The target is a carrier domain-containing protein from Actinokineospora.

Target sequence: MCISHEIAGMVRQVAQSCGGQVPEIGPNATLEGDLRFDSVDLAALQAALARRFGPGVDLPAHVNSLPLEAIIGLTVADVVDHVRAAVAG

Starting nanobody binder, numbered sequentially along the chain: ELQLVESGGGLVQAGGSLTVSCAASGRGFSTYNMGWSRQAPGKERELVAVIGGSGKTFYADTVKGRFTISRDNAKNTLYLQMNSLKPEDTAMYYCAAIRGLSLRPDYWGQGTQVTVSG

Backbone model:
Amino acid sequence: MCISHEIAGMVRQVAQSCGGQVPEIGPNATLEGDLRFDSVDLAALQAALARRFGPGVDLPAHVNSLPLEAIIGLTVADVVDHVRAAVAG
Amino acid sequence: ELQLVESGGGLVQAGGSLTVSCAASGRGFSTYNMGWSRQAPGKERELVAVIGGSGKTFYADTVKGRFTISRDNAKNTLYLQMNSLKPEDTAMYYCAAIRGLSLRPDYWGQGTQVTVSG
């Protein structure tokens, strides 16, 4: 049960390191729309995920595989699902 | 539309320093996040550093503390200062212009070769 809480914490730290307001981070929060993430933030999040969960986690590759509307709607829950799938093998 | 041309690559001894530059021509340089990636022979291209329009930065762990990315929006130029170079830094270095959440660049340069001899 700790993976989703852990990842939400990483997302919060990335959002805070950009010096901005950090809205409530729930599973339905979108990275781009709600959290204002860009490619710098994505790179920082990927580095944190890889350190914690290993090199099998490649969030940028996942994002690159998505159509534009899915990228715009990408949520914290979607990141959690991707990490779970990558660590389960 | 943005065109990117890298320069400043060359041969340098291990422990040395080198700055590579990327000159952008066209419109909207300041609206892009700009990045450096590198590709060594037989390896996949890897992200080295990214810098946003506001100046926020990200560095790969393999270069953190040794490399500094910077940009000059008035001159439409991106820089990578590389210090304490190692043979493992030998690669073709590519400038990239990136928009949105993706790390898939809209534009790439042709690359500039950096070779670090032991």
């Amino acid at each position: 049960m700790c993976i989703s809480h852990e990842i939400a914490g990483m997302v919060r730290q990335v959002a805070q390191s950009c010096g901005g307001q950090v809205p409530e981070i729930g599973p339905n929060a979108t990275l781009e729309g709600d959290l204002r993430f860009d490619s710098v933030d994505l790179a920082a999040l990927q580095a944190a995920l890889a350190r914690r969960f290993g090199p099998g986690v490649d969030l940028p590759a996942h994002v690159n595989s998505l159509p534009l509307e899915a990228i715009i709607g990408l949520t914290v829950a979607d990141v959690v699902d991707h990490v779970r799938a990558a660590v389960a093998g | 539309e943005l065109q990117l041309v890298e320069s400043g690559g060359g041969l340098v001894q291990a422990g040395g320093s080198l700055t590579v530059s990327c000159a952008a021509s066209g419109r909207g340089f300041s609206t892009y996040n700009m990045g450096w990636s590198r590709q060594a022979p037989g390896k996949e291209r890897e992200l080295v550093a990214v810098i946003g329009g506001s100046g926020k930065t990200f560095y790969a762990d393999t270069v953190k503390g040794r490399f500094t990315i910077s940009r000059d929006n008035a001159k439409n130029t991106l820089y990578l200062q590389m210090n304490s170079l190692k043979p493992e830094d030998t690669a073709m270095y590519y400038c990239a212009a990136i928009r949105g959440l993706s790390l898939r660049p809209d534009y790439w340069g042709q690359g500039t070769q950096v070779t670090v001899s032991g």

All structures and effects described here are computed predictions and may not reflect real binding.

Assuming the binder acquires Phe58Leu + Leu103Val, the complex is predicted to be far less stable. In the starting binder, Phe58 in CDR2 lies against the target's helical Ala43, Ala44 and Ala47, while Leu103 in CDR3 rests on target Ser39, Leu42, Ala43 and Pro60. Both replacements are smaller and may leave gaps, but the variant cannot be placed reliably and neither mutation can be blamed alone. The starting sequence remains the working design.

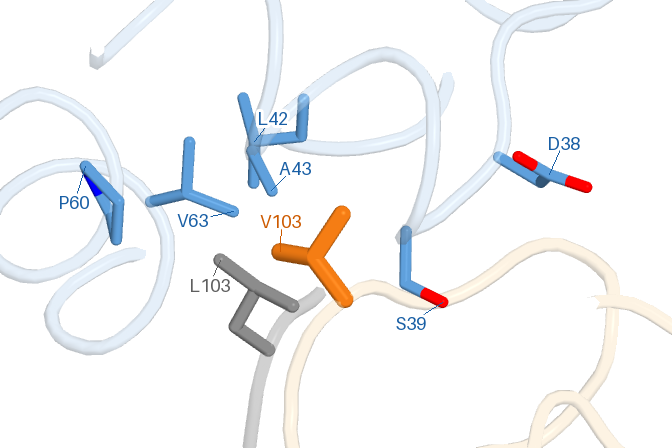
Leu103Val laid onto the earlier pose, with the old side chain gray, the new one orange, and target residues including Ser39, Leu42, Ala43 and Pro60 blue. The close-ups each come from a single predicted structure, whose polar contacts are dashed; some don't hold up in repeat predictions, and the text doesn't count them.

In this model, Asn33Leu + Leu103Phe appears to leave the nanobody much worse at binding. Binder Asn33, in CDR1, hydrogen-bonds to target Asp38 and Ser39, which a leucine side chain cannot do. Phenylalanine keeps position 103 hydrophobic but may be too bulky. No dependable structure emerges to separate these possibilities, and both mutations are dropped.

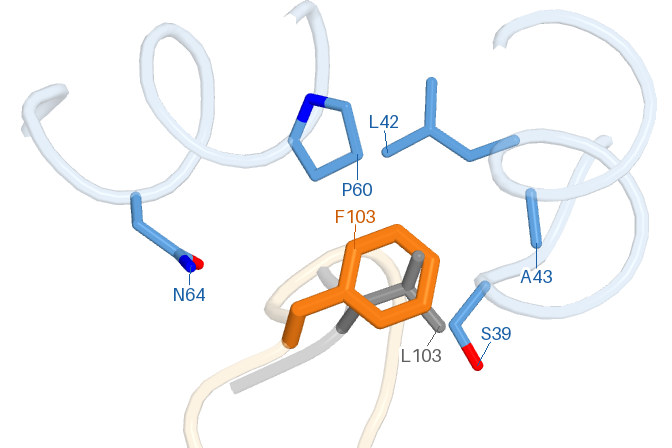
Leu103Phe beside target Ser39, Leu42, Ala43, Pro60 and Asn64.

For the Lys56Tyr + Ser102Ala variant, predicted affinity falls sharply relative to the working design. Binder Lys56, in CDR2, leans on target Cys18 and Val40 and forms salt bridges with Asp38 and Asp41, while binder Ser102 hydrogen-bonds to target Asn64. The new arrangement is uncertain, but losing the positive charge, the serine hydroxyl or both could explain the drop. Neither mutation is kept.

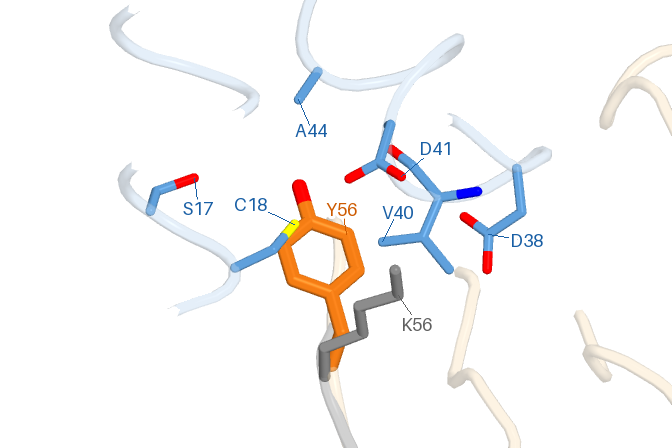
Lys56Tyr laid onto the earlier pose, near target Cys18, Asp38, Val40 and Asp41.

The computed result for Gly100Tyr is weaker binding. Binder Gly100, in CDR3, makes a backbone-to-backbone hydrogen bond with target Ser39. Glycine allows close approaches and backbone angles that other residues resist, so a large ring may disturb this pairing, although the tyrosine's position is unresolved. Glycine stays.

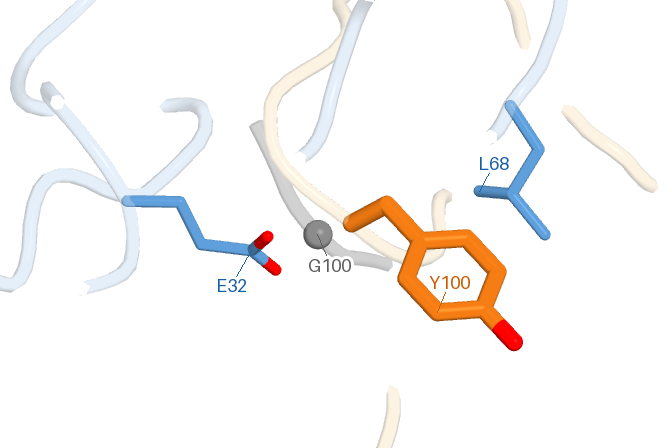
Gly100Tyr with target Glu32 and Leu68.

Once Val50Ser is in the sequence, affinity is expected to be lower. Binder Val50, in CDR2, makes a hydrophobic contact with target Val40. The variant yields no trustworthy geometry, but a small, polar serine would probably cover that nonpolar side chain less well. The working design keeps valine.

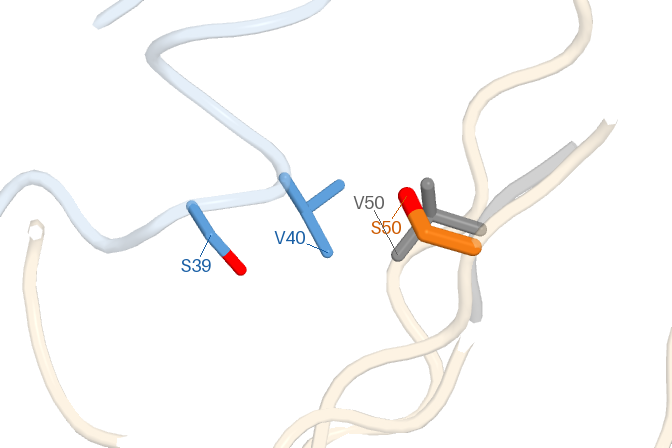
Val50Ser next to target Ser39 and Val40.

If the binder takes on Leu103Gln, the modelled complex becomes far less stable. Glutamine is close to leucine in size but brings an amide to the largely nonpolar patch around target Leu42, Ala43 and Pro60. Burying an amide without hydrogen-bond partners is costly, which is a plausible explanation even though the new contacts are unknown. Leucine is retained.

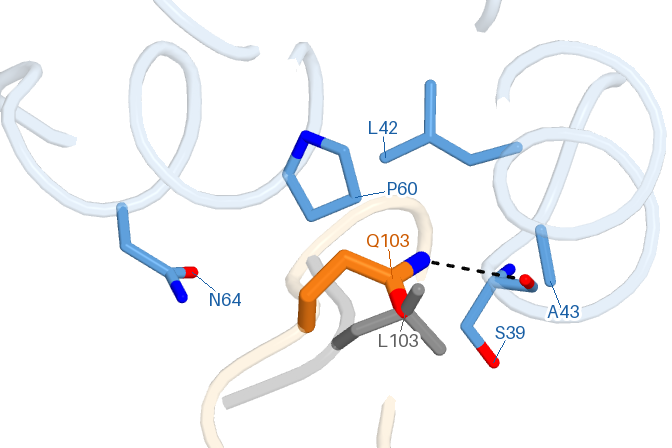
Leu103Gln among target Ser39, Leu42, Ala43 and Pro60.

Leu101Tyr appears, in the model, to make the nanobody a poorer binder. Its Leu101, in CDR3, nestles among target Leu31, Phe37, Asp38, Leu42 and Ile71, a mostly hydrophobic pocket. Tyrosine adds both a ring and a polar hydroxyl, and without a reliable structure this variant alone cannot tell which is unwelcome. It is set aside.

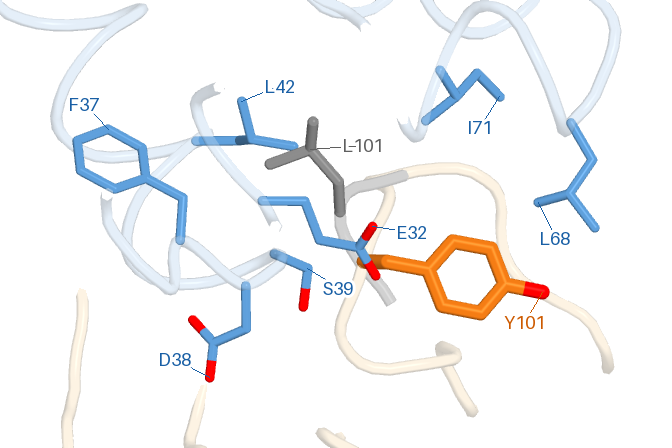
Leu101Tyr with target Glu32, Phe37, Asp38, Leu42 and Ile71.

With Leu101Phe + Arg104Pro, predicted affinity drops far below that of the working design. Binder Arg104, in CDR3, lies against target Asn64 and hydrogen-bonds to its backbone. Proline removes that long side chain and constrains the loop, while phenylalanine enlarges the residue in the hydrophobic pocket. The binding geometry is unsettled and either change could be responsible, so the pair is discarded.

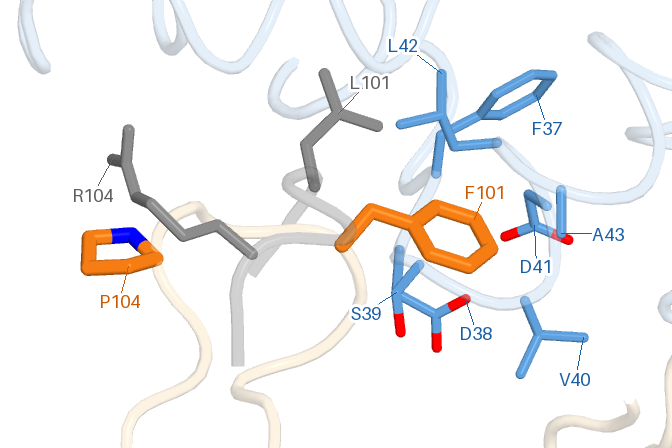
Leu101Phe + Arg104Pro laid onto the earlier pose, with the target stretch from Phe37 to Ala43.

For Ser102Phe + Arg104Ser, the computation gives much weaker binding. Both original binder residues hydrogen-bond to target Asn64. The phenylalanine side chain cannot do so and may crowd the target helix, while serine lacks arginine's reach. These remain inferences, since the variant finds no convincing fit, and the working design is unchanged.

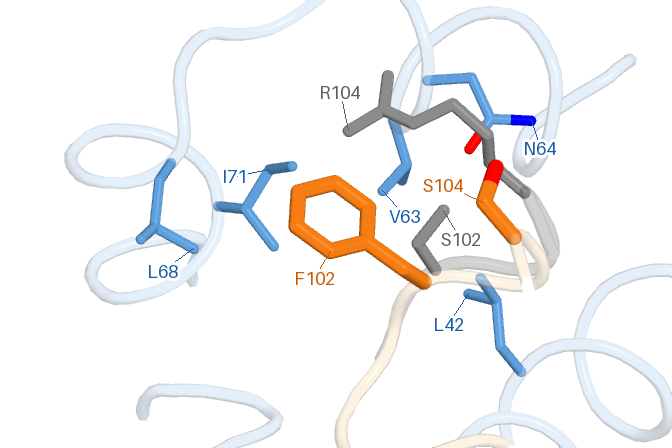
Ser102Phe + Arg104Ser near target Leu42, Val63, Asn64, Leu68 and Ile71.

Once Asn33His + Gly52Leu is introduced, expected affinity is far lower. Histidine can form hydrogen bonds, but its ring may not reproduce those of binder Asn33 with target Asp38 and Ser39. Binder Gly52, in CDR2, only grazes target Val40, and there may be no room for a leucine. The structure is too uncertain to decide, and neither mutation is carried forward.

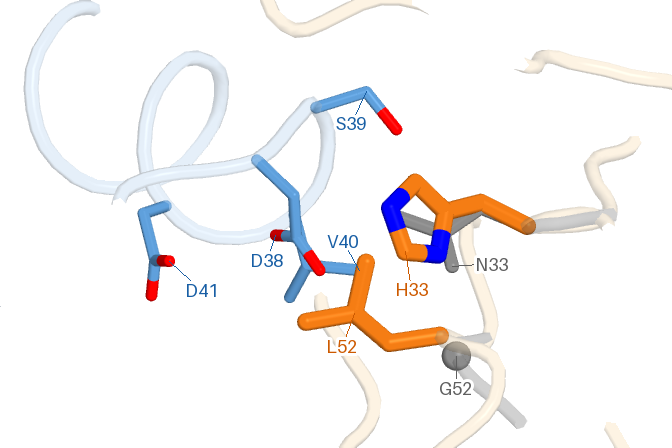
Asn33His + Gly52Leu laid onto the earlier pose, beside target Asp38, Ser39, Val40 and Asp41.

Assuming the binder acquires Ile98Tyr, the complex is predicted to be far more stable. Isoleucine at this CDR3 position hardly reaches target Ser39, whereas tyrosine packs against it. Nearby binder residues also close in on that serine: Asn33 now presses against it, and Gly100 and Ser102 gain backbone hydrogen bonds to it. In exchange, the hydrogen bonds from binder Asn33 to target Asp38 and from binder Arg104 to the backbone of target Asn64 disappear. A snugger fit around Ser39 seems to outweigh those losses, and this variant becomes the working design.

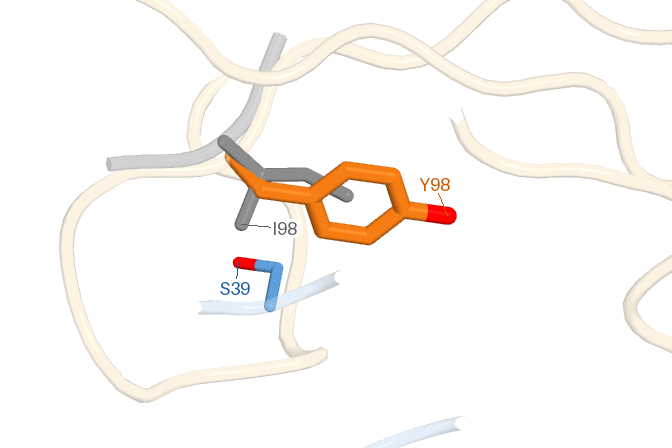
Ile98Tyr beside target Ser39.

In this model, Lys56Leu appears to leave the new working design much worse at binding. Leucine could in principle still touch target Cys18 and Val40, but it cannot form salt bridges with Asp38 and Asp41. Although its placement is unresolved, this single mutation suggests that the acidic patch needs a positive partner. Lysine stays.

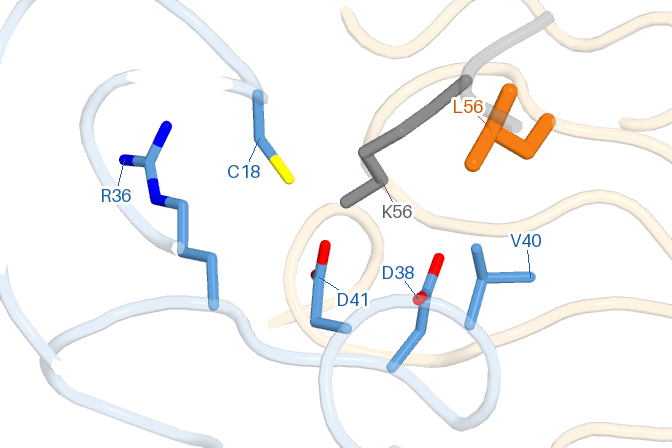
Lys56Leu with target Cys18, Arg36, Asp38, Val40 and Asp41.

For the Tyr98Gly variant, modelled affinity falls steeply relative to the working design. Glycine removes the whole side chain that covers target Ser39, and it may also loosen CDR3. No clear bound arrangement results, but the outcome supports the idea that bulk here helps. Tyrosine is kept.

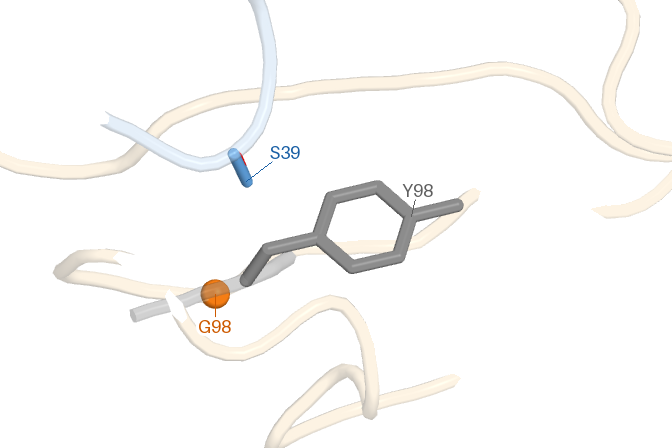
Tyr98Gly next to target Ser39.

Much weaker binding is computed for Phe58Asn. The binder's phenyl ring covers target Ala43, Ala44 and Ala47, whose small methyl groups make a shallow, nonpolar helix face. A short, polar asparagine is probably a poor match for such a surface, though its contacts cannot be established. Phenylalanine remains.

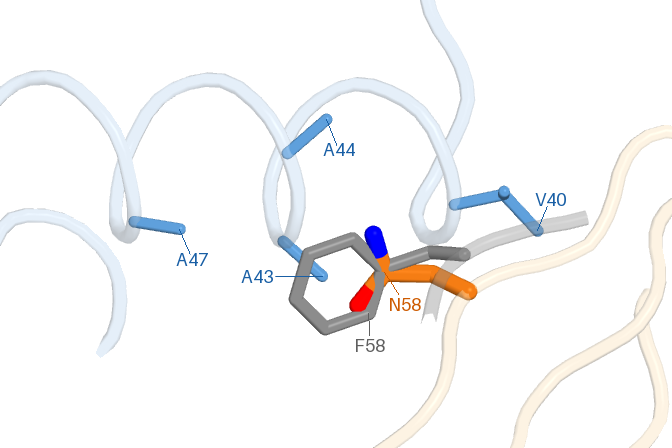
Phe58Asn with target Val40, Ala43, Ala44 and Ala47.

Once Lys56Arg + Leu101Phe is in the sequence, affinity is predicted to be higher. Binder Arg56 keeps lysine's contacts with target Cys18 and Val40 and its salt bridges with Asp38 and Asp41. Binder Phe101 touches the same target residues as leucine does in the working design: Leu31, Glu32, Phe37, Asp38, Leu42 and Ile71. The contacts therefore do not explain the gain, and neither mutation can take the credit alone. Still, a ring is tolerated at 101 here, hinting that the earlier losses owed more to tyrosine's hydroxyl and to Arg104Pro, although those variants also lacked Tyr98. Both mutations join the working design.

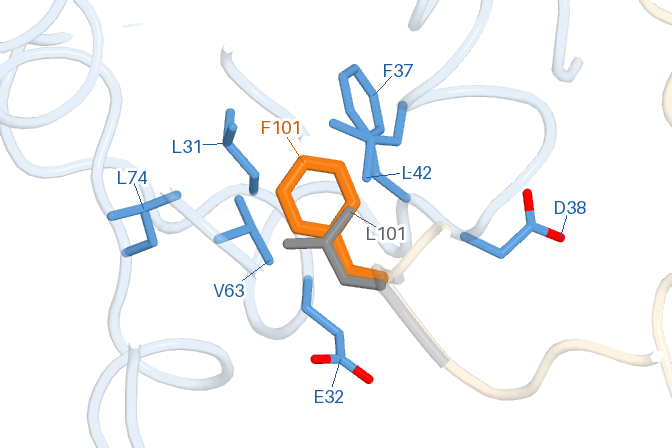
Leu101Phe among target Leu31, Glu32, Phe37, Asp38 and Leu42.

If the binder takes on Phe101Ile, the complex is expected to be less stable. Isoleucine keeps most of the pocket contacts but no longer reaches target Ile71. Binder Gly100 and Ser102 also lose backbone hydrogen bonds to target Ser39, while Ser102 and Arg104 gain hydrogen bonds to target Asn64. The smaller, branched side chain may underfill the pocket and shift the loop, at a cost the new bonds do not repay. Phenylalanine is retained.

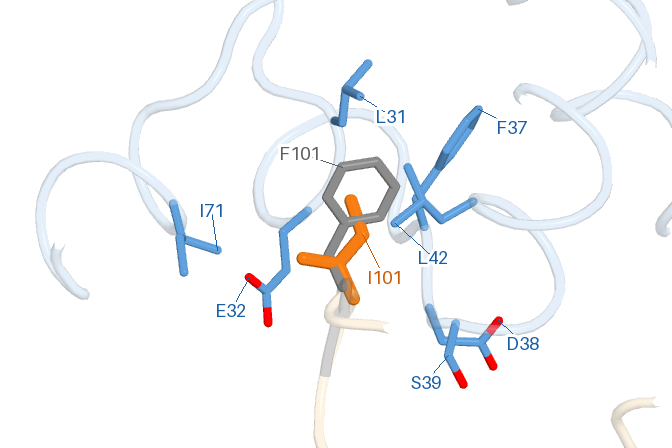
Phe101Ile with target Leu31, Phe37, Ser39, Leu42 and Ile71.

Asn33Phe + Phe58Ile appears, in the model, to make the nanobody a far poorer binder. In the working design, Asn33 rests on target Ser39 and hydrogen-bonds to it and, once again, to Asp38. Phenylalanine cannot supply those bonds, and isoleucine at 58 offers no flat ring to the target's alanines. With no reliable structure, their shares of the loss are unknown, and both are dropped.

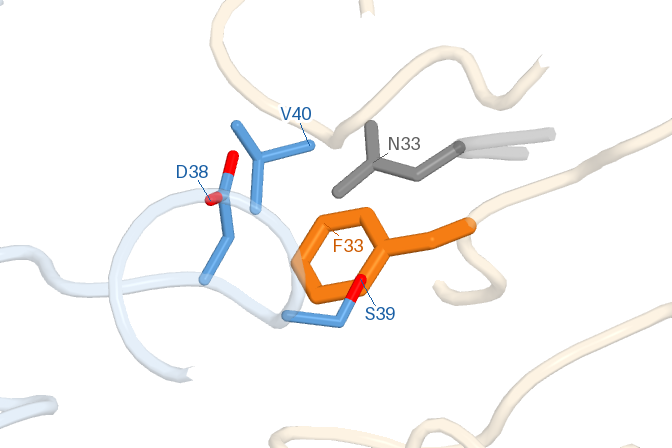
Asn33Phe beside target Asp38, Ser39 and Val40.

The best design overall carries Lys56Arg + Ile98Tyr + Leu101Phe. It is predicted to bind far better than the starting design, and its interface is modelled with moderate confidence.

Final sequence: ELQLVESGGGLVQAGGSLTVSCAASGRGFSTYNMGWSRQAPGKERELVAVIGGSGRTFYADTVKGRFTISRDNAKNTLYLQMNSLKPEDTAMYYCAAYRGFSLRPDYWGQGTQVTVSG

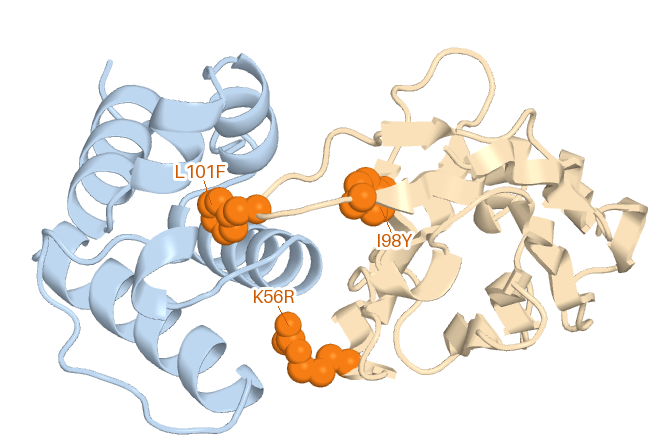
The whole final complex, with the target pale blue, the binder pale orange, and the side chains of Lys56Arg, Ile98Tyr and Leu101Phe as orange spheres.

The predictions favor a binder that closely surrounds target Ser39. Tyrosine at binder position 98 gives the clearest gain, supported by a hydrogen-bonding Asn33 and the backbones of Gly100 and Ser102. Around this polar center, they favor hydrophobic side chains matched to each surface: phenylalanine at 101 for the pocket that extends to target Ile71, leucine at 103 against target Leu42 and Pro60, phenylalanine at 58 over the alanine-rich helix, and valine at 50 against target Val40.

They also favor a positive charge at binder position 56, facing target Asp38 and Asp41, with arginine in the best design. Binder Arg104 rests on target Asn64, though it was never changed alone. In the framework, binder Asp61 forms a salt bridge with target Arg51 while binder Lys64 puts a like charge near it, and neither position was varied.

The changes to avoid, on these predictions, are removing the charge at 56, placing polar groups at 50, 58, 101 or 103, shrinking 98 or 101, and adding bulk at 100. Replacing Asn33 also looks risky, although that evidence comes only from paired mutations.